The target is a DUF6625 family protein from Pseudomonadaceae. Its binding site combines strands, helices and neighbouring loops, with both hydrophobic and charged side chains.

Target: MFDSRSGSVTGNPSICFVIPYFGSWPFWMPLFLESCRRNPDIDWLLFTDCGTPPDLPHNVRIEHISYVDYCTLVSERLGIDFAPDNAYKLCDIKPALGYIHEDSLQGYDFWAFGDLDVAAAKTE

Starting nanobody: EVQLVESGGGLVQAGGSLRLSCVASGIIDPRTSQAWYRQPPGNERDWVATINIDYPSYADSVKGRFTVSRDNAKNTLYLQMNSLEPEDTATYYCWDNYYRIWGQGTLVTVSS

Numbering runs sequentially along each chain, not by an antibody scheme. All structures and binding effects here come from computation rather than experiment. Each mutant alters the reference, the best binder so far, and its substitutions carry forward only if it becomes the new reference.

How do tyrosine 55 to tryptophan and arginine 100 to glutamine affect recognition of the target?

Prediction: Recognition suffers greatly. In the reference, CDR2's Tyr55 rests against target Phe47 and Ile65, while CDR3's Arg100 hydrogen-bonds to the target backbone at Leu56, Pro57 and Val60. The mutant cannot be placed reliably, so its contacts offer no explanation.

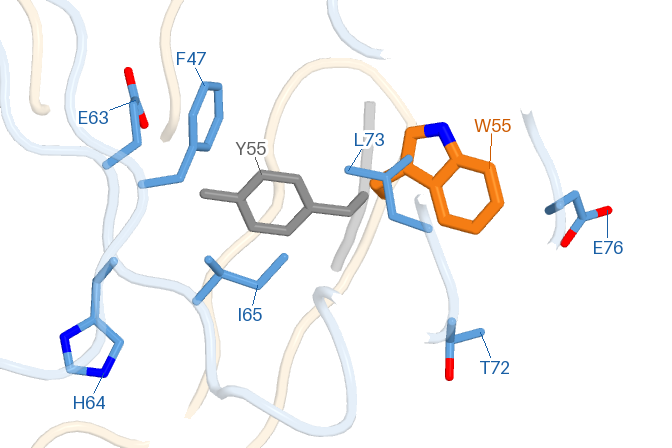
Tyrosine 55 to tryptophan near target Phe47 and Ile65, with the old side chain gray, the new orange and target residues blue. In every panel, a dashed line is a polar contact in that particular model; the discussion ignores those that don't recur across predictions.

Imagine threonine 32 to lysine with tyrosine 55 to valine. How would affinity compare?

Prediction: Much lower than the reference, with no dependable binding geometry. CDR1's Thr32 lay against target Arg61, which might repel lysine, and valine may be too small to replace an aromatic ring.

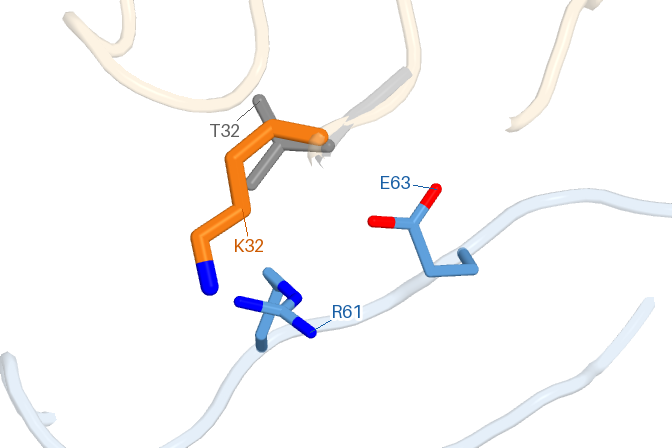
Threonine 32 to lysine, overlaid on the earlier pose, near target Arg61 and Glu63.

Are tyrosine 55 to phenylalanine and arginine 100 to histidine likely to make the binder stickier?

Prediction: No, likely unchanged, and the reference stays. Phe55 leaves target Phe47 but touches Ile65, Asp69, Thr72 and Leu73. Binder His100 keeps contact with target Leu56 without arginine's backbone bonds. Gains elsewhere, including a hydrogen bond from binder Asn52 to target Glu63, may compensate.

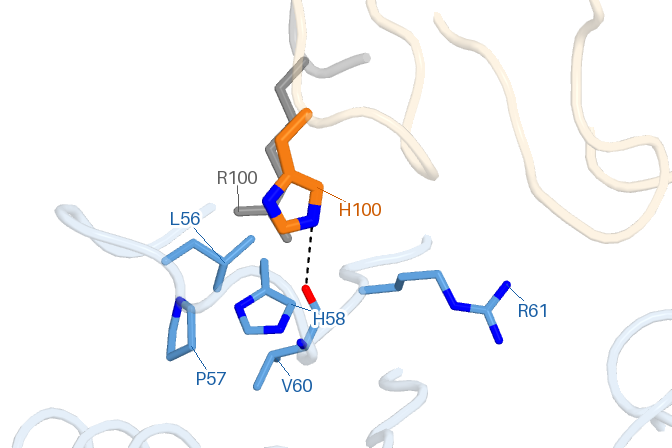
Arginine 100 to histidine near target Leu56, Pro57 and Val60.

What do proline 56 to methionine and serine 57 to tyrosine, both in CDR2, do to recognition?

Prediction: It deteriorates sharply, and no credible complex emerges. Pro56 only grazed the target, but Ser57 hydrogen-bonded to target Ser66 and Asp69, where a bulky ring may not fit.

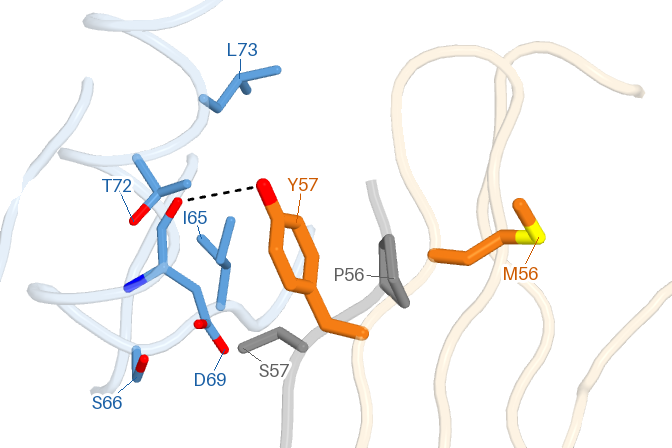
Serine 57 to tyrosine and proline 56 to methionine near target Ser66 and Asp69.

Where would arginine 31 to glycine and arginine 100 to proline leave affinity?

Prediction: Far lower, with the binder's placement uncertain. Both arginines bonded to the target backbone, CDR1's Arg31 at Gln106. Neither replacement has a side-chain hydrogen-bond donor, and either could reshape its loop.

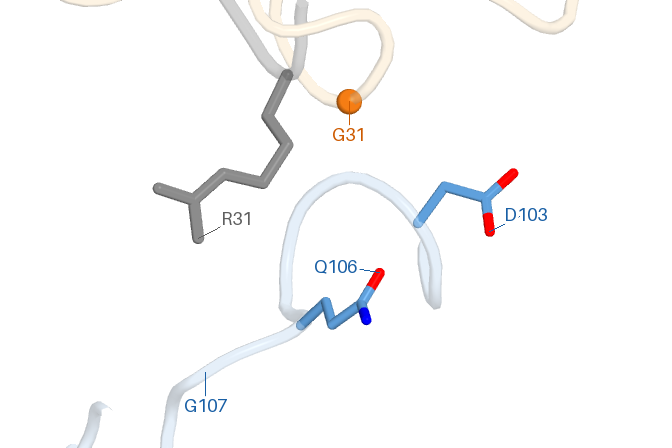
Arginine 31 to glycine near target Asp103 and Gln106.

Would tyrosine 55 to tryptophan and arginine 100 to threonine give a stickier binder?

Prediction: No, likely much less sticky, with no trustworthy pose. Threonine may be too short for arginine's backbone bonds, but its effect cannot be separated from tryptophan's.

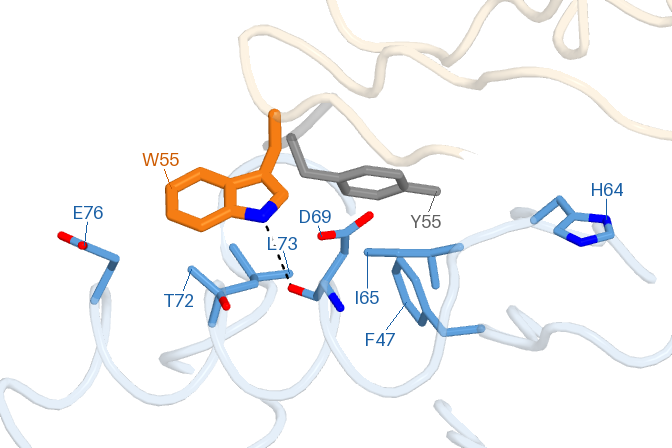
Tyrosine 55 to tryptophan near target Phe47, Ile65 and Leu73.

How does recognition respond to tyrosine 55 to tryptophan with proline 56 to isoleucine?

Prediction: Recognition improves, and this becomes the reference. Trp55 retains target Phe47 and Ile65 and adds Glu63, His64 and Leu73, although CDR1 loses some contacts. Binder Ile56, like proline, only brushes target Asp69. Tryptophan fared badly in earlier pairings, so context seems important: removing proline or keeping Arg100 may let the larger ring settle.

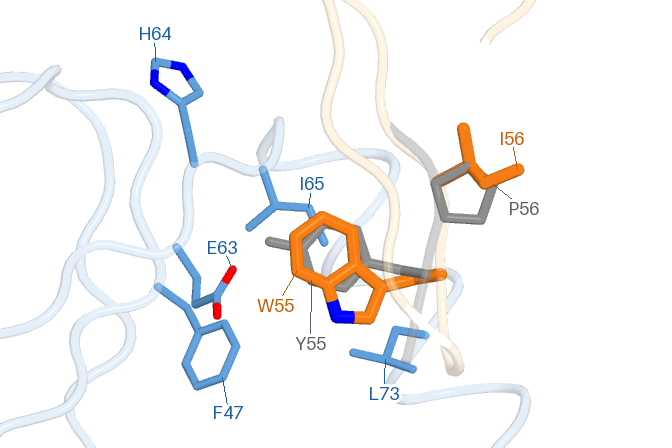
Tyrosine 55 to tryptophan and proline 56 to isoleucine near target Phe47, Ile65 and Leu73.

Picture threonine 50 to tyrosine with serine 57 to alanine. How would affinity compare?

Prediction: Much lower. CDR2's Tyr50 keeps threonine's bond to the target's His64 backbone and adds one to Glu63, but Ala57 loses serine's hydrogen bonds. The binder shifts, and its framework loses the Trp47 contact with target His64 and the Lys63 salt bridge to target Asp69. These losses plausibly outweigh the gains.

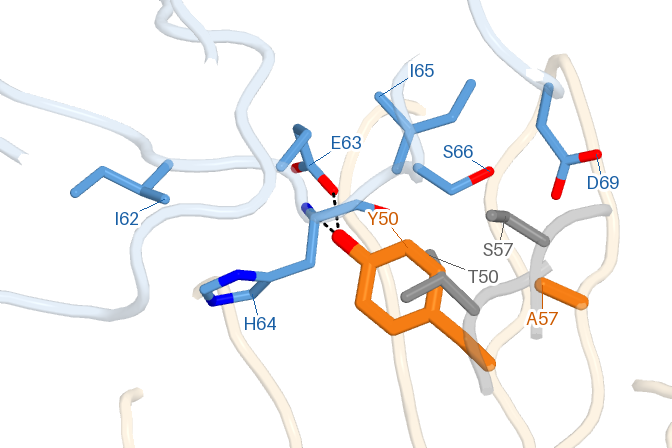
Serine 57 to alanine and threonine 50 to tyrosine near target His64, Ser66 and Asp69.

Are arginine 31 to glutamine and tyrosine 98 to tryptophan likely to add stickiness?

Prediction: No, likely less sticky. Gln31 only skims target Gln106, and losing arginine's hydrogen bond there may be the cost. Neither ring at CDR3 position 98 makes lasting contact.

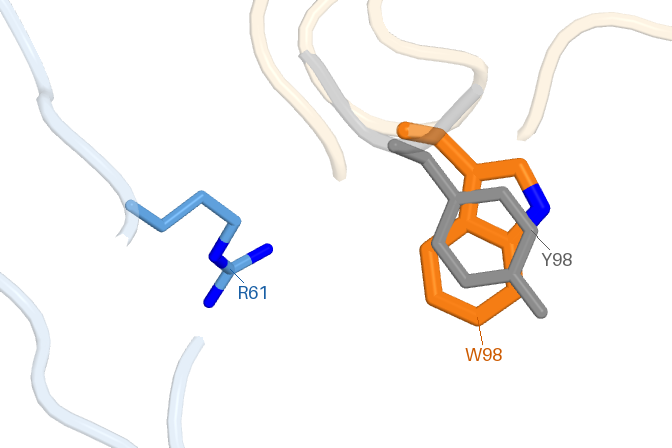
Tyrosine 98 to tryptophan near target Arg61.

What happens to recognition with tryptophan 55 to aspartate and tyrosine 58 to leucine?

Prediction: It suffers badly, leaving no reliable complex. CDR2's Tyr58 hardly touched the target, so the likelier cause is a small, charged aspartate facing the hydrophobic patch that Trp55 covered.

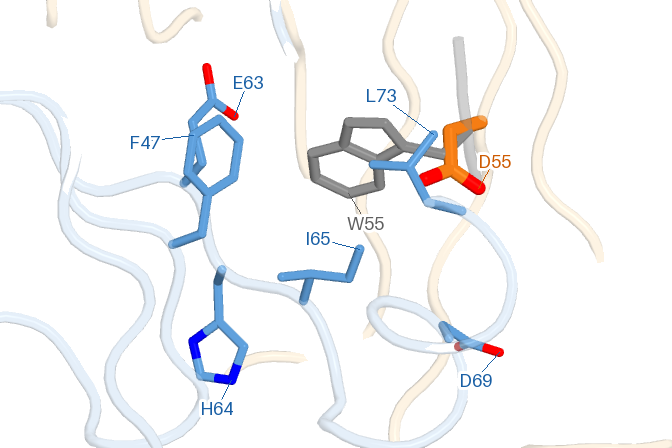
Tryptophan 55 to aspartate, overlaid on the earlier pose, near target Phe47 and Ile65.

How would affinity compare after serine 33 to asparagine and tryptophan 55 to leucine?

Prediction: Far lower, with the binding geometry unresolved. Asparagine may disturb the hydrogen bond from CDR1's Ser33 to target Glu63, while leucine, though hydrophobic, offers less surface than tryptophan.

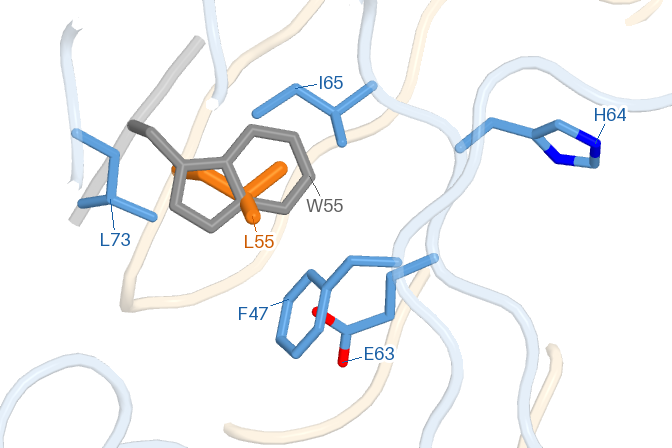
Tryptophan 55 to leucine near target Phe47, Ile65 and Leu73.

Should arginine 31 to isoleucine and aspartate 54 to isoleucine make the binder stickier?

Prediction: No, likely much less sticky, and no convincing pose appears. CDR2's Asp54 sat near the similarly charged target Asp103. Any relief from repulsion may be outweighed by losing Arg31's bond to target Gln106 and putting greasy groups beside polar ones.

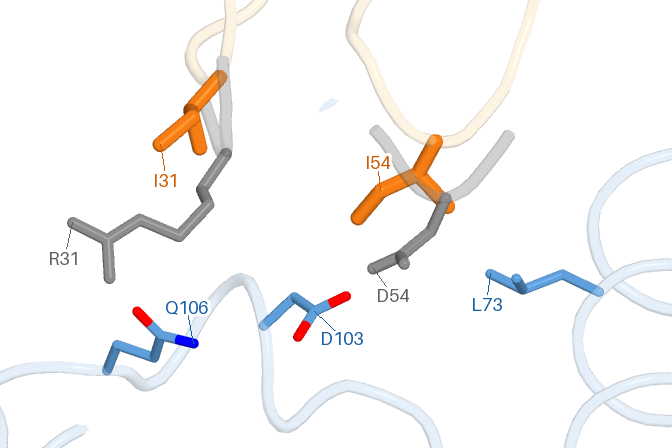
Aspartate 54 to isoleucine and arginine 31 to isoleucine near target Asp103 and Gln106.

How do asparagine 52 to tryptophan and tyrosine 98 to aspartate affect recognition?

Prediction: It falls steeply, and the binder cannot be confidently positioned. CDR2's Asn52 only grazed target Ser104 and binder Tyr98 had no stable partner, so lost contacts explain little. Tryptophan might crowd the interface.

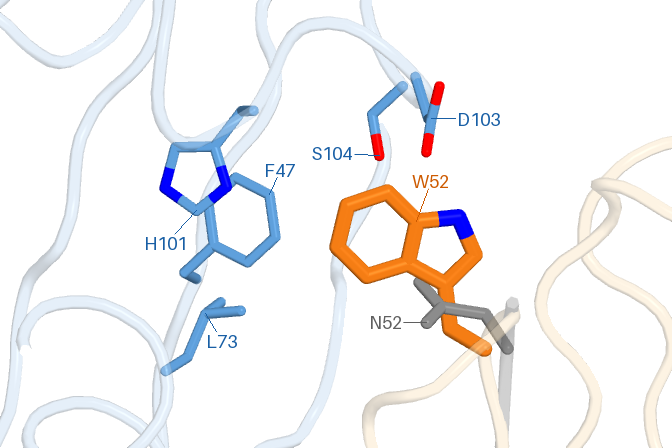
Asparagine 52 to tryptophan, overlaid on the earlier pose, near target Asp103 and Ser104.

Consider isoleucine 53 to glutamate with tyrosine 98 to glycine. Where would affinity stand?

Prediction: Far below the reference, without a dependable pose. CDR2's Ile53 leaned on target Asp103, which could repel glutamate, and glycine may loosen CDR3.

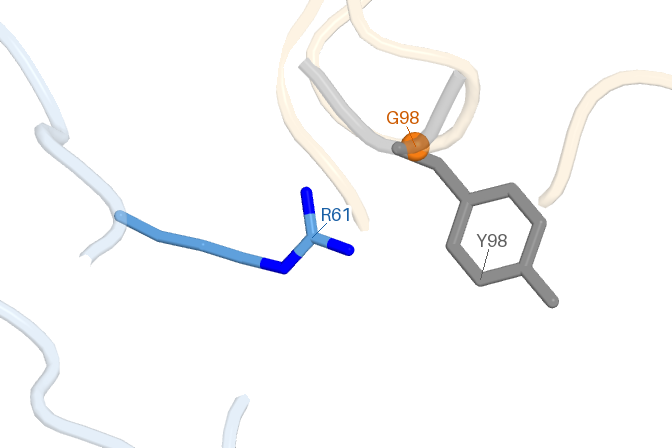
Tyrosine 98 to glycine, overlaid on the earlier pose, near target Arg61.

Is the binder likely to be stickier with isoleucine 56 to glutamate and arginine 100 to isoleucine?

Prediction: No, likely less sticky. Position 56 still scarcely meets target Asp69. Binder Ile100 gives up arginine's backbone bonds to target Leu56, Pro57 and His58, and binder Trp55 loses target His64. Either loss could contribute.

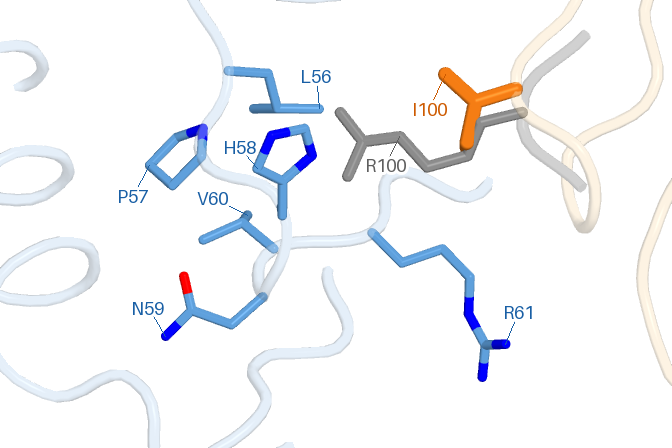
Arginine 100 to isoleucine near target Leu56, Pro57 and His58.

What do arginine 31 to threonine and isoleucine 56 to glycine mean for recognition?

Prediction: Recognition suffers greatly. Thr31 loses the hydrogen bond to target Gln106, and the binder moves. Gly56 remains at the fringe of the interface, but its flexibility may unsettle neighbouring Trp55.

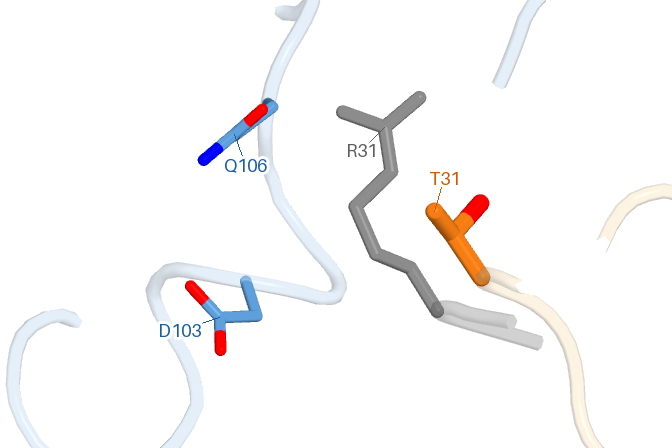
Arginine 31 to threonine near target Asp103 and Gln106.

Imagine threonine 32 to phenylalanine with arginine 100 to glutamine. How would affinity compare?

Prediction: Higher, making this the reference. Thr32 had no persistent contact, whereas Phe32 lies against target Leu45 and Arg61. Binder Gln100 bonds to the target backbone at Val60 instead of Leu56 through His58. The new packing may drive the gain, though neither substitution is tested alone.

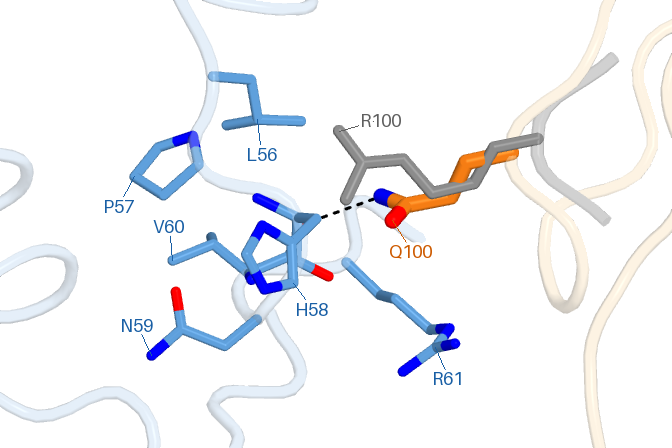
Arginine 100 to glutamine near target His58 and Val60.

Are asparagine 52 to glycine and isoleucine 53 to proline likely to increase stickiness?

Prediction: Yes, likely stickier, and both carry forward. Gly52 drops asparagine's faint contacts, and Pro53 takes isoleucine's place against target Asp103. Binder Asn97 gains packing with target Arg61, while binder Asp54 stops pressing on Asp103. These modest changes explain little, though glycine and proline may favor a better CDR2 turn.

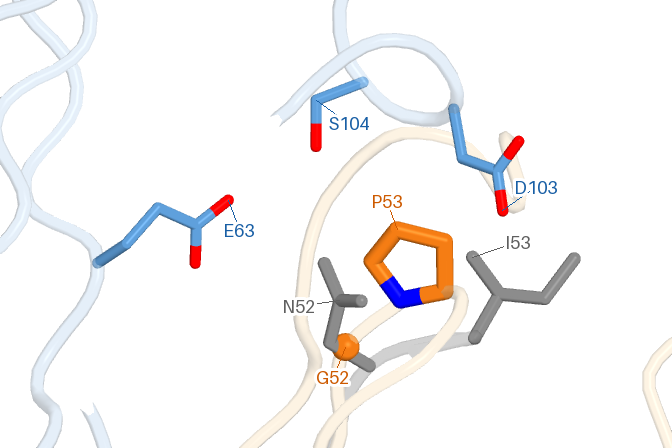
Isoleucine 53 to proline and asparagine 52 to glycine near target Asp103 and Ser104.

How does recognition fare with tryptophan 55 to lysine and glutamine 100 to methionine?

Prediction: It worsens greatly. Lys55 keeps target Ile65 and forms a salt bridge with Glu76, but abandons the rest of tryptophan's footprint. Met100 trades the backbone bond for packing against target His58 and Arg61, and binder Phe32 loses target Leu45. The new contacts apparently cannot repay these losses.

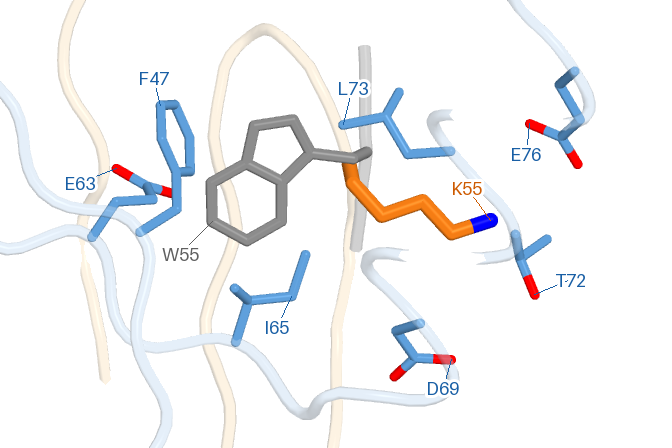
Tryptophan 55 to lysine near target Phe47, Ile65 and Glu76.

The best design, predicted to bind far better than the start, combines threonine 32 to phenylalanine, asparagine 52 to glycine, isoleucine 53 to proline, tyrosine 55 to tryptophan, proline 56 to isoleucine and arginine 100 to glutamine.

Final nanobody: EVQLVESGGGLVQAGGSLRLSCVASGIIDPRFSQAWYRQPPGNERDWVATIGPDWISYADSVKGRFTVSRDNAKNTLYLQMNSLEPEDTATYYCWDNYYQIWGQGTLVTVSS

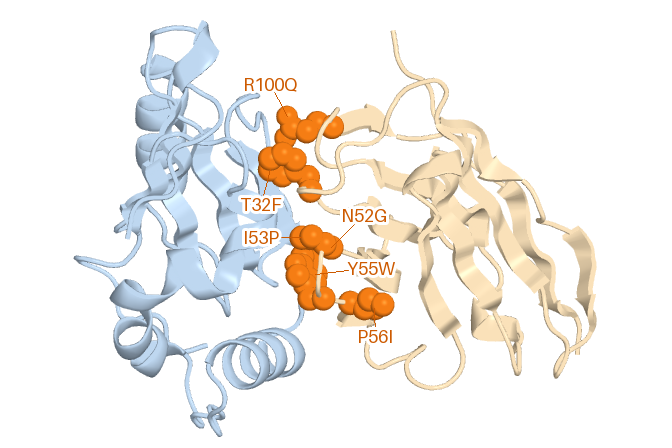
The final complex, with the target pale blue, the binder pale orange and substituted side chains as orange spheres.

The predictions favor a broad aromatic side chain at binder position 55, best seen as Trp55 alongside Ile56, covering target Phe47, Ile65 and Leu73. They also favor Phe32 against target Leu45 and Arg61, paired with Gln100 bonding to the target backbone, and Gly52 with Pro53 in CDR2. Each gain belongs to a pair of substitutions.

Around this packing, the favored binder keeps polar contacts: Arg31 with target Gln106, Ser33 and Asn97 with target Glu63, and a small Ser57 and positive Lys63 with target Asp69. The paired results argue against charged or smaller aliphatic residues at binder position 55, replacing Arg31 or Ser57, bulk at 52, acid at 53, and nonpolar side chains at 100.